The binder covers a patch of an alphaproteobacterial ASCH domain-containing protein: a loop rich in aromatic residues and proline, the neighbouring strands, and a rim of charged side chains. All structures and outcomes here are computed, and none rests on a binding measurement.

Target sequence: MTVPPAATPCRALSIKQPWAHHIVCGRKDVENRSWNTAYRGTLLVHAARSTAEDPDLIRRLDLPLGGIVGAVDVVECVTDHPSPWFFGPIGWVLANPRPLPFTLCRGRLGLFTPDLTARQWETIAVALTAGAGAS

Starting binder, a 66-residue miniprotein: MKKEKRIKATLPNSQGELLPFEMSEEQFKRNLERMREEVAEDPEDKSLRKFLESLEAQFAEHLAKQ

Each round mutates the baseline, the best design so far, and is compared with it. Residues belong to the binder unless attributed to the target.

## Round 1: M35L

With M35L in the first helix, predicted binding is essentially unchanged. Leucine rests against target Pro84 and Trp85 as methionine does, suggesting that either hydrophobic side chain serves. Met35 stays.

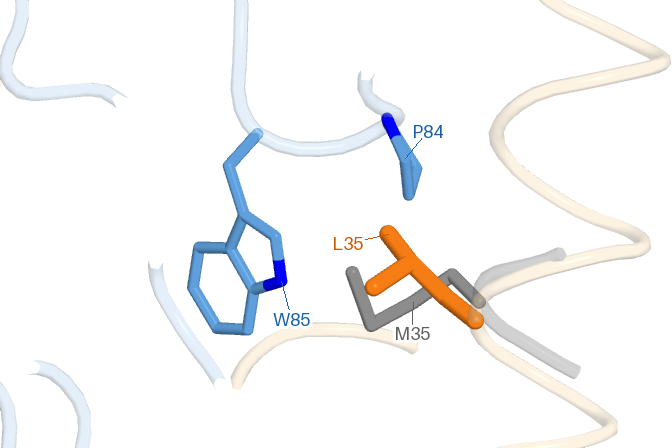
M35L beside target Pro84 and Trp85, with the old side chain gray, the new one orange and target residues blue. In every panel, a dashed line is a polar contact in that particular model; the text follows the consensus of the predictions, so the two can differ.

## Round 2: Q15N and R34E

Q15N with R34E gives a better predicted binder and becomes the baseline. In the loop between the binder's strands, Gln15 simply leans on target Ser14, whereas the shorter Asn15 hydrogen-bonds to the backbone of target Ser14 and Lys16. In the first helix, Glu34 keeps arginine's contact with target Pro84 but loses its hydrogen bond to the backbone of target Pro82. The new loop bonds may help, but neither mutation can be credited alone.

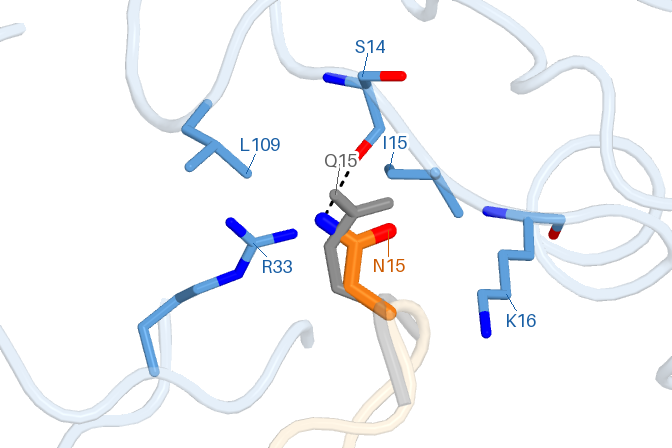
Q15N with target Ser14, Lys16 and Arg33.

## Round 3: L19S and E41D

The variant carrying L19S and E41D is predicted to bind far worse, and its pose shifts. Leu19, on the second strand, lies against target Asn32, Arg33, Ser34, Phe87 and Pro89; serine only grazes that proline. Asn13 also lets go of target Asn32. Since Glu41 hardly reaches target Arg27 to begin with, losing leucine's bulk is the likelier cause. Both mutations are dropped.

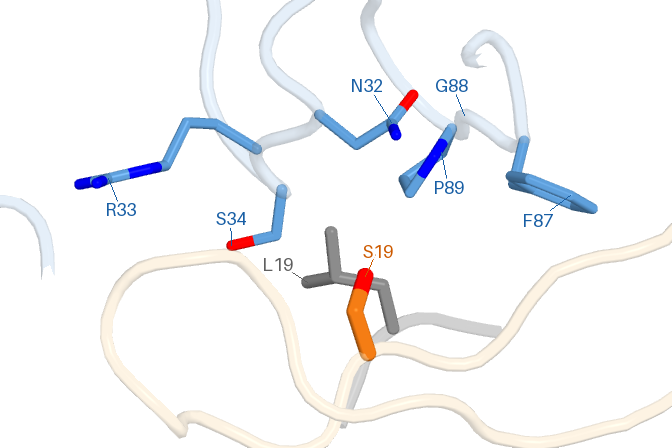
L19S among target Asn32, Arg33, Ser34, Phe87 and Pro89.

## Round 4: N15D and S47A

N15D and S47A together leave the design about as likely to bind, by the model. Asp15 loses asparagine's hydrogen bonds and just brushes target Lys16 and Arg33. In the second helix, Ala47 preserves serine's contacts with target Pro18 and Trp19 and its backbone hydrogen bond to target Asp54. The Asn15 bonds may therefore be dispensable, unless gains elsewhere offset them. The baseline stands.

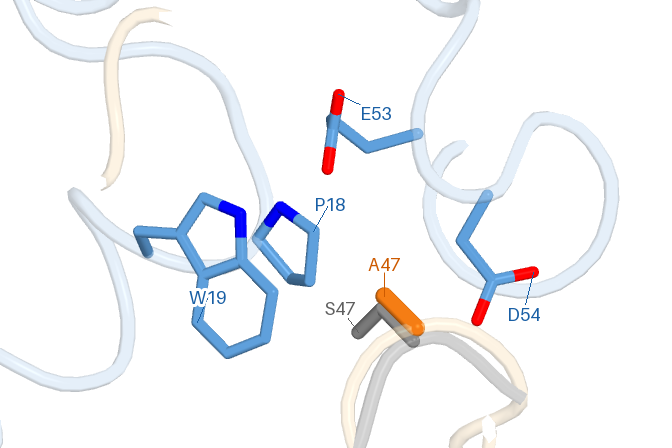
S47A beside target Pro18, Trp19, Glu53 and Asp54.

## Round 5: E17P and L19V

Combining E17P with L19V yields a much poorer predicted binder, with no reliable placement on the target. Glu17 has no lasting target contact, but proline removes a backbone NH and could distort the second strand. Valine may also be too short to span the surface Leu19 covers. Either could be responsible, and neither is kept.

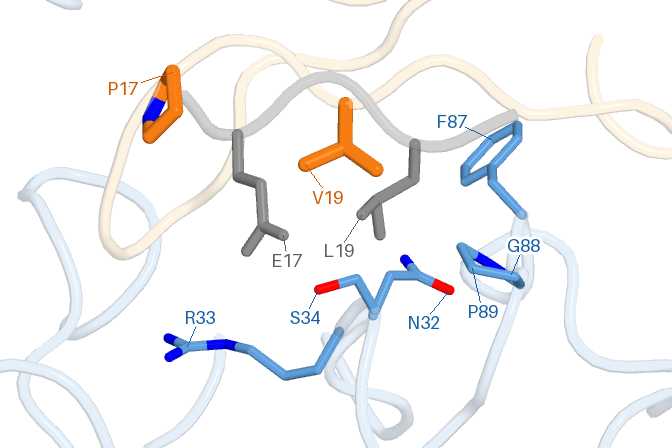
L19V and E17P, with target Asn32, Arg33, Phe87 and Pro89.

## Round 6: N31V

N31V makes binding far less likely, by the model, and no convincing complex forms. Asn31, in the first helix, sits against target Pro84 and hydrogen-bonds to the backbone of target Phe86. Valine cannot make that side-chain bond, and its branching suits helices poorly, which may add to the cost. Asparagine is retained.

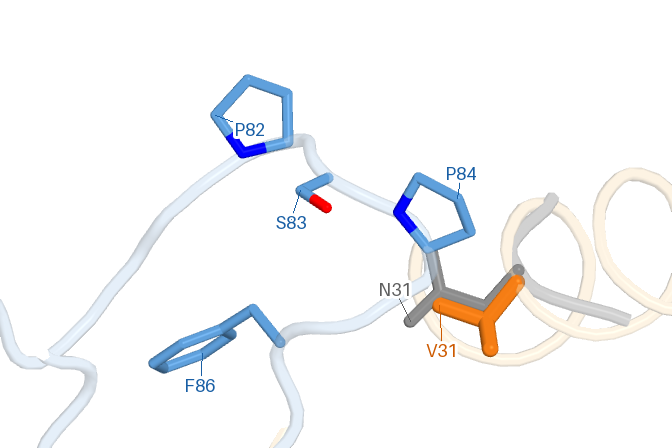
N31V, laid onto the baseline pose, near target Pro84 and Phe86.

## Round 7: N15K and S47W

With N15K and S47W, the design is predicted to bind much worse and has no dependable pose. Lysine replaces the hydrogen-bonding Asn15 with a positive charge near target Lys16 and Arg33. Tryptophan is probably too large for the place Ser47 occupies against target Pro18 and Trp19. Repulsion and crowding are both plausible, and the pair is discarded.

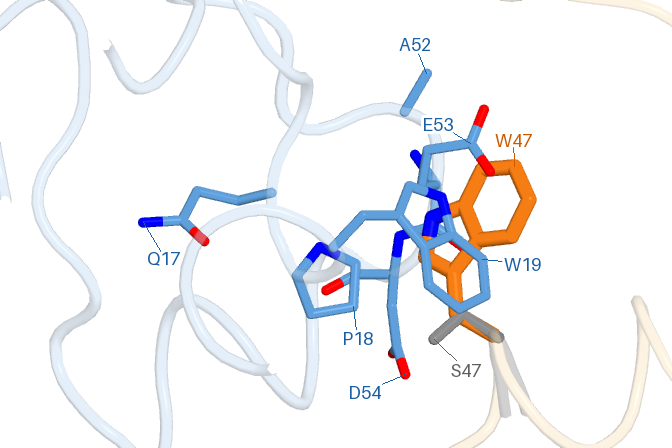
S47W, laid onto the baseline pose, near target Pro18, Trp19 and Asp54.

## Round 8: E34S

E34S produces a better predicted binder and is carried forward as the baseline. Serine touches target Pro84 just as glutamate does, so the contacts do not explain the gain. A small, uncharged side chain may simply sit more comfortably beside the proline ring.

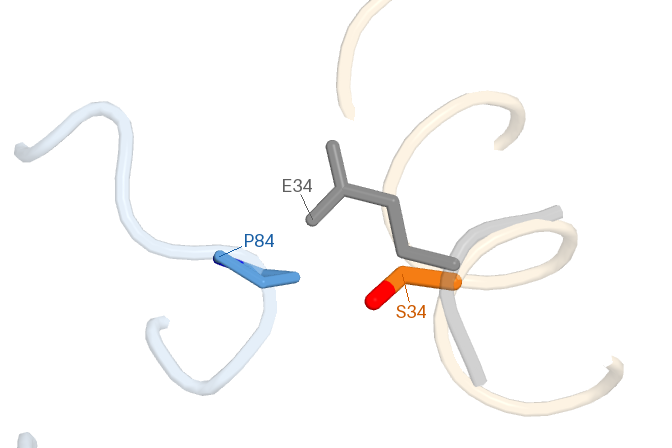
E34S next to target Pro84.

## Round 9: S14G

The S14G variant is far less likely to bind, by the model. Ser14, in the loop between the strands, nestles against target Trp19, hydrogen-bonds to target Glu31 and pairs backbone to backbone with target Lys16. Glycine manages backbone bonds to both polar partners but loses the tryptophan contact, and neighbouring Asn15 loses its hydrogen bonds. Serine probably both fills the site and steadies the loop, and it stays.

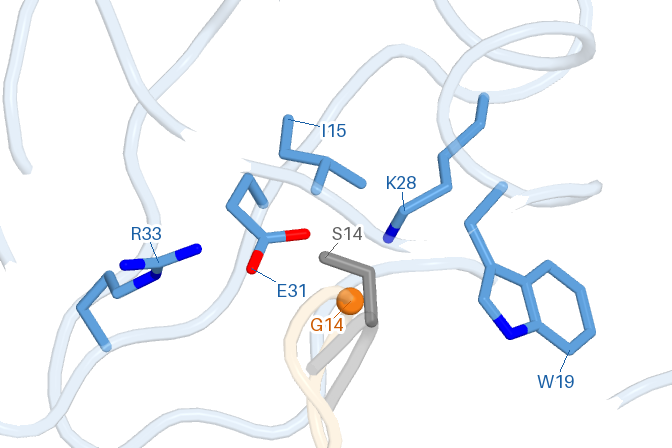
S14G with target Trp19, Glu31 and Arg33.

## Round 10: N31L and E41D

N31L paired with E41D is predicted to bind far worse. Leu31 still meets target Pro84 but loses target Phe87 and the bond to the backbone of target Phe86. Met23 and Gln27 also lose contacts with that loop. Position 41 is marginal with either acid, so the evidence, like round 6, points to the missing asparagine amide. Neither mutation is adopted.

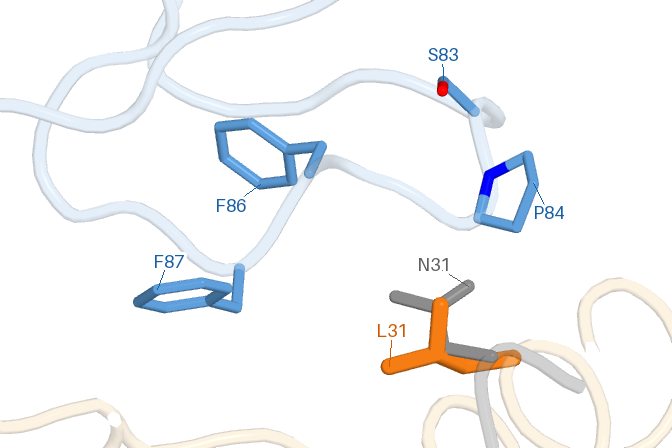
N31L beside target Pro84, Phe86 and Phe87.

## Round 11: L11I

Predicted binding holds level with L11I. Both isomers contact target Phe87 from the first strand, where the exact branching seems unimportant. The baseline keeps leucine.

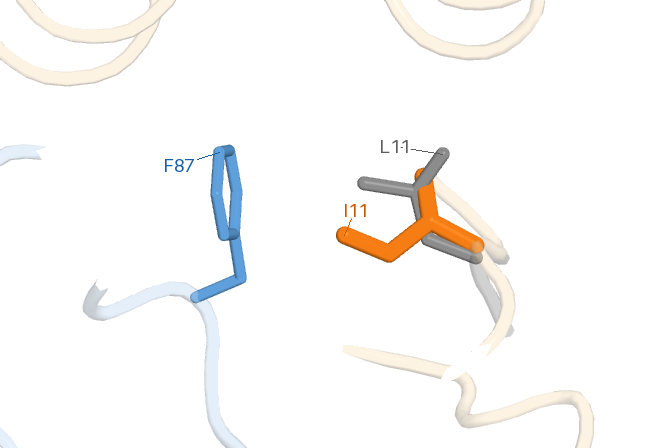
L11I against target Phe87.

## Round 12: Q27S and N31A

Q27S and N31A make a far poorer predicted binder. Ser27 loses glutamine's hydrogen bond to the backbone of target His81, while Ala31 keeps only the contact with target Pro84. The first helix thus gives up both bonds to the aromatic loop's backbone, probably loosening its hold, though each mutation's share is unknown. Both amides are retained.

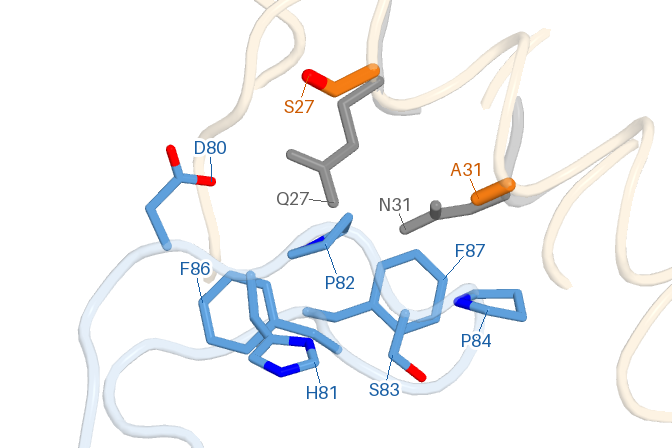
N31A and Q27S along target His81, Pro84, Phe86 and Phe87.

## Round 13: S47A

On its own, S47A is predicted to bind about as well as the baseline. Alanine still fits against target Pro18 and Trp19, and the bond to target Asp54 survives because it uses the binder's backbone. The hydroxyl appears unnecessary, but with no gain, Ser47 remains.

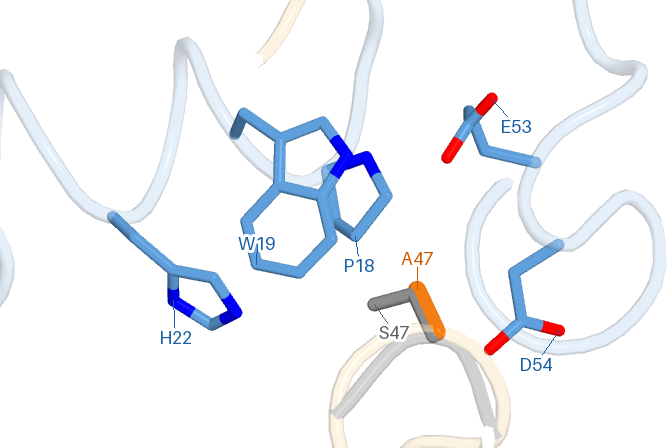
S47A with target Pro18, Trp19, Glu53 and Asp54.

## Round 14: S34T and K46R

The combination of S34T and K46R is less likely to bind, by the model. Thr34 touches target Pro84 as serine does. In the second helix, Arg46 keeps lysine's salt bridge to target Asp56 but trades a backbone hydrogen bond to target Asp54 for another salt bridge. That trade or threonine's extra bulk could account for the decline, and both mutations are set aside.

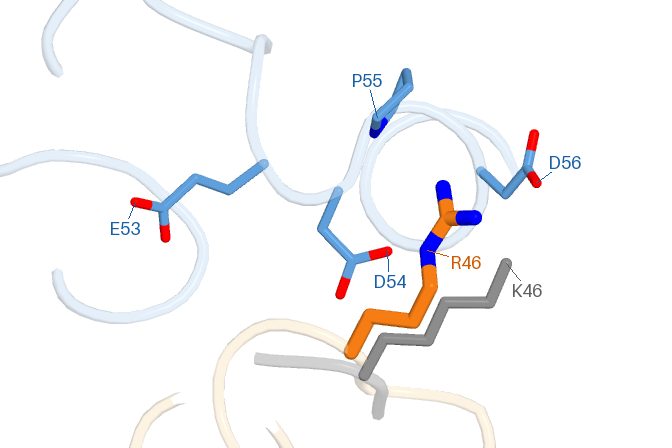
K46R near target Asp54 and Asp56.

## Round 15: E38F and S47A

E38F with S47A is neither a better nor a poorer predicted binder. In the first helix, Phe38 exchanges glutamate's salt bridge with target Arg27 for packing against target Pro84 and Trp85, while Ala47 keeps serine's main contacts. As S47A alone is neutral, the exchange appears roughly even. The baseline is unchanged.

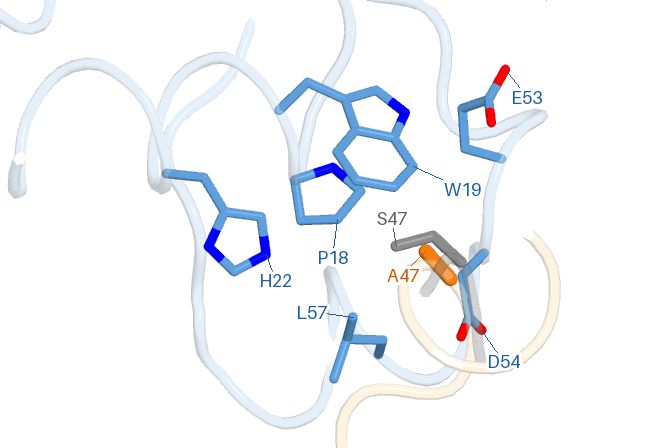
S47A near target Pro18, Trp19 and Asp54.

## Round 16: L11I and S34E

Together, L11I and S34E are predicted to bind worse. Ile11 still contacts target Phe87, and Glu34 target Pro84. Because L11I alone is neutral and S34E reverses round 8, glutamate is the probable cause, though the contacts do not show why. The pair is not kept.

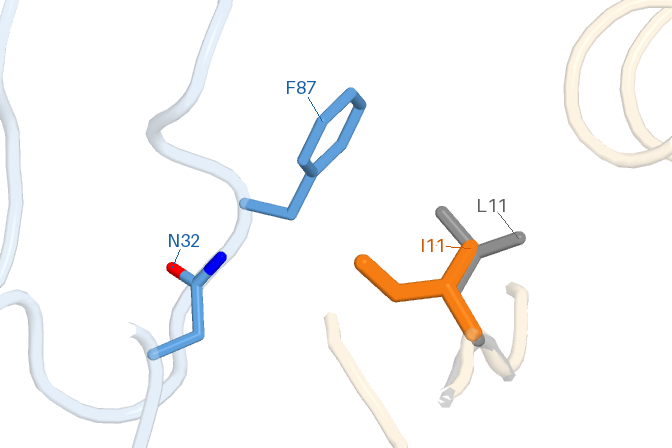
L11I with target Asn32 and Phe87.

## What the predictions favor

The best design comes from round 8 and differs from the start by Q15N and R34S. It is a far better predicted binder, with a confidently modelled interface.

Final binder: MKKEKRIKATLPNSNGELLPFEMSEEQFKRNLESMREEVAEDPEDKSLRKFLESLEAQFAEHLAKQ

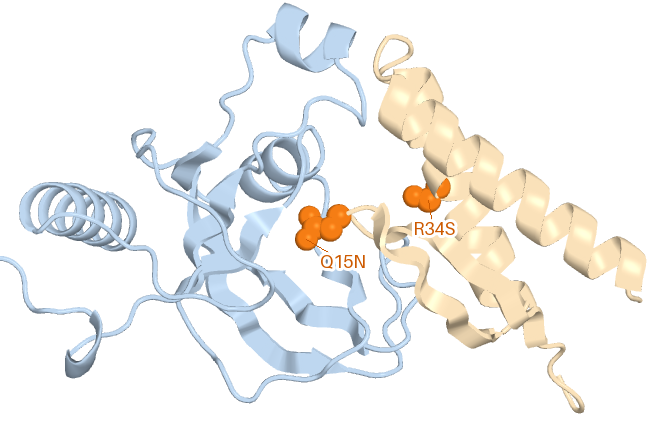
The final complex, with the target pale blue, the binder pale orange and side chains that differ from the start as orange spheres.

The predictions favor hydrophobic cover for the target's aromatic loop, combined with hydrogen bonds to its backbone. Leu11, Phe21, Met23, Phe28, Phe51 and Leu55 gather around target Phe87, Met35 meets target Trp85, and Leu19 spans target Asn32, Arg33 and Pro89. Asn31 and Gln27 supply the bonds to the loop's backbone, and every variant lacking Asn31 fares far worse. Ser14 holds the binder's own loop against target Trp19 and Glu31.

Serine is preferred to glutamate at position 34, and a small residue suits position 47. Position 15 accommodates asparagine and apparently aspartate, while positions 11 and 35 accept similar hydrophobic residues. At the rim, Lys46 pairs with target Asp56, and Glu38 and Asp42 with target Arg27, although the Glu38 bridge seems replaceable by packing.

The clearest things to avoid are glycine at 14 and a nonpolar residue at 31. Smaller side chains at 19 or 27, proline at 17, lysine at 15 and tryptophan at 47 also look unfavorable, though each is seen only alongside another mutation.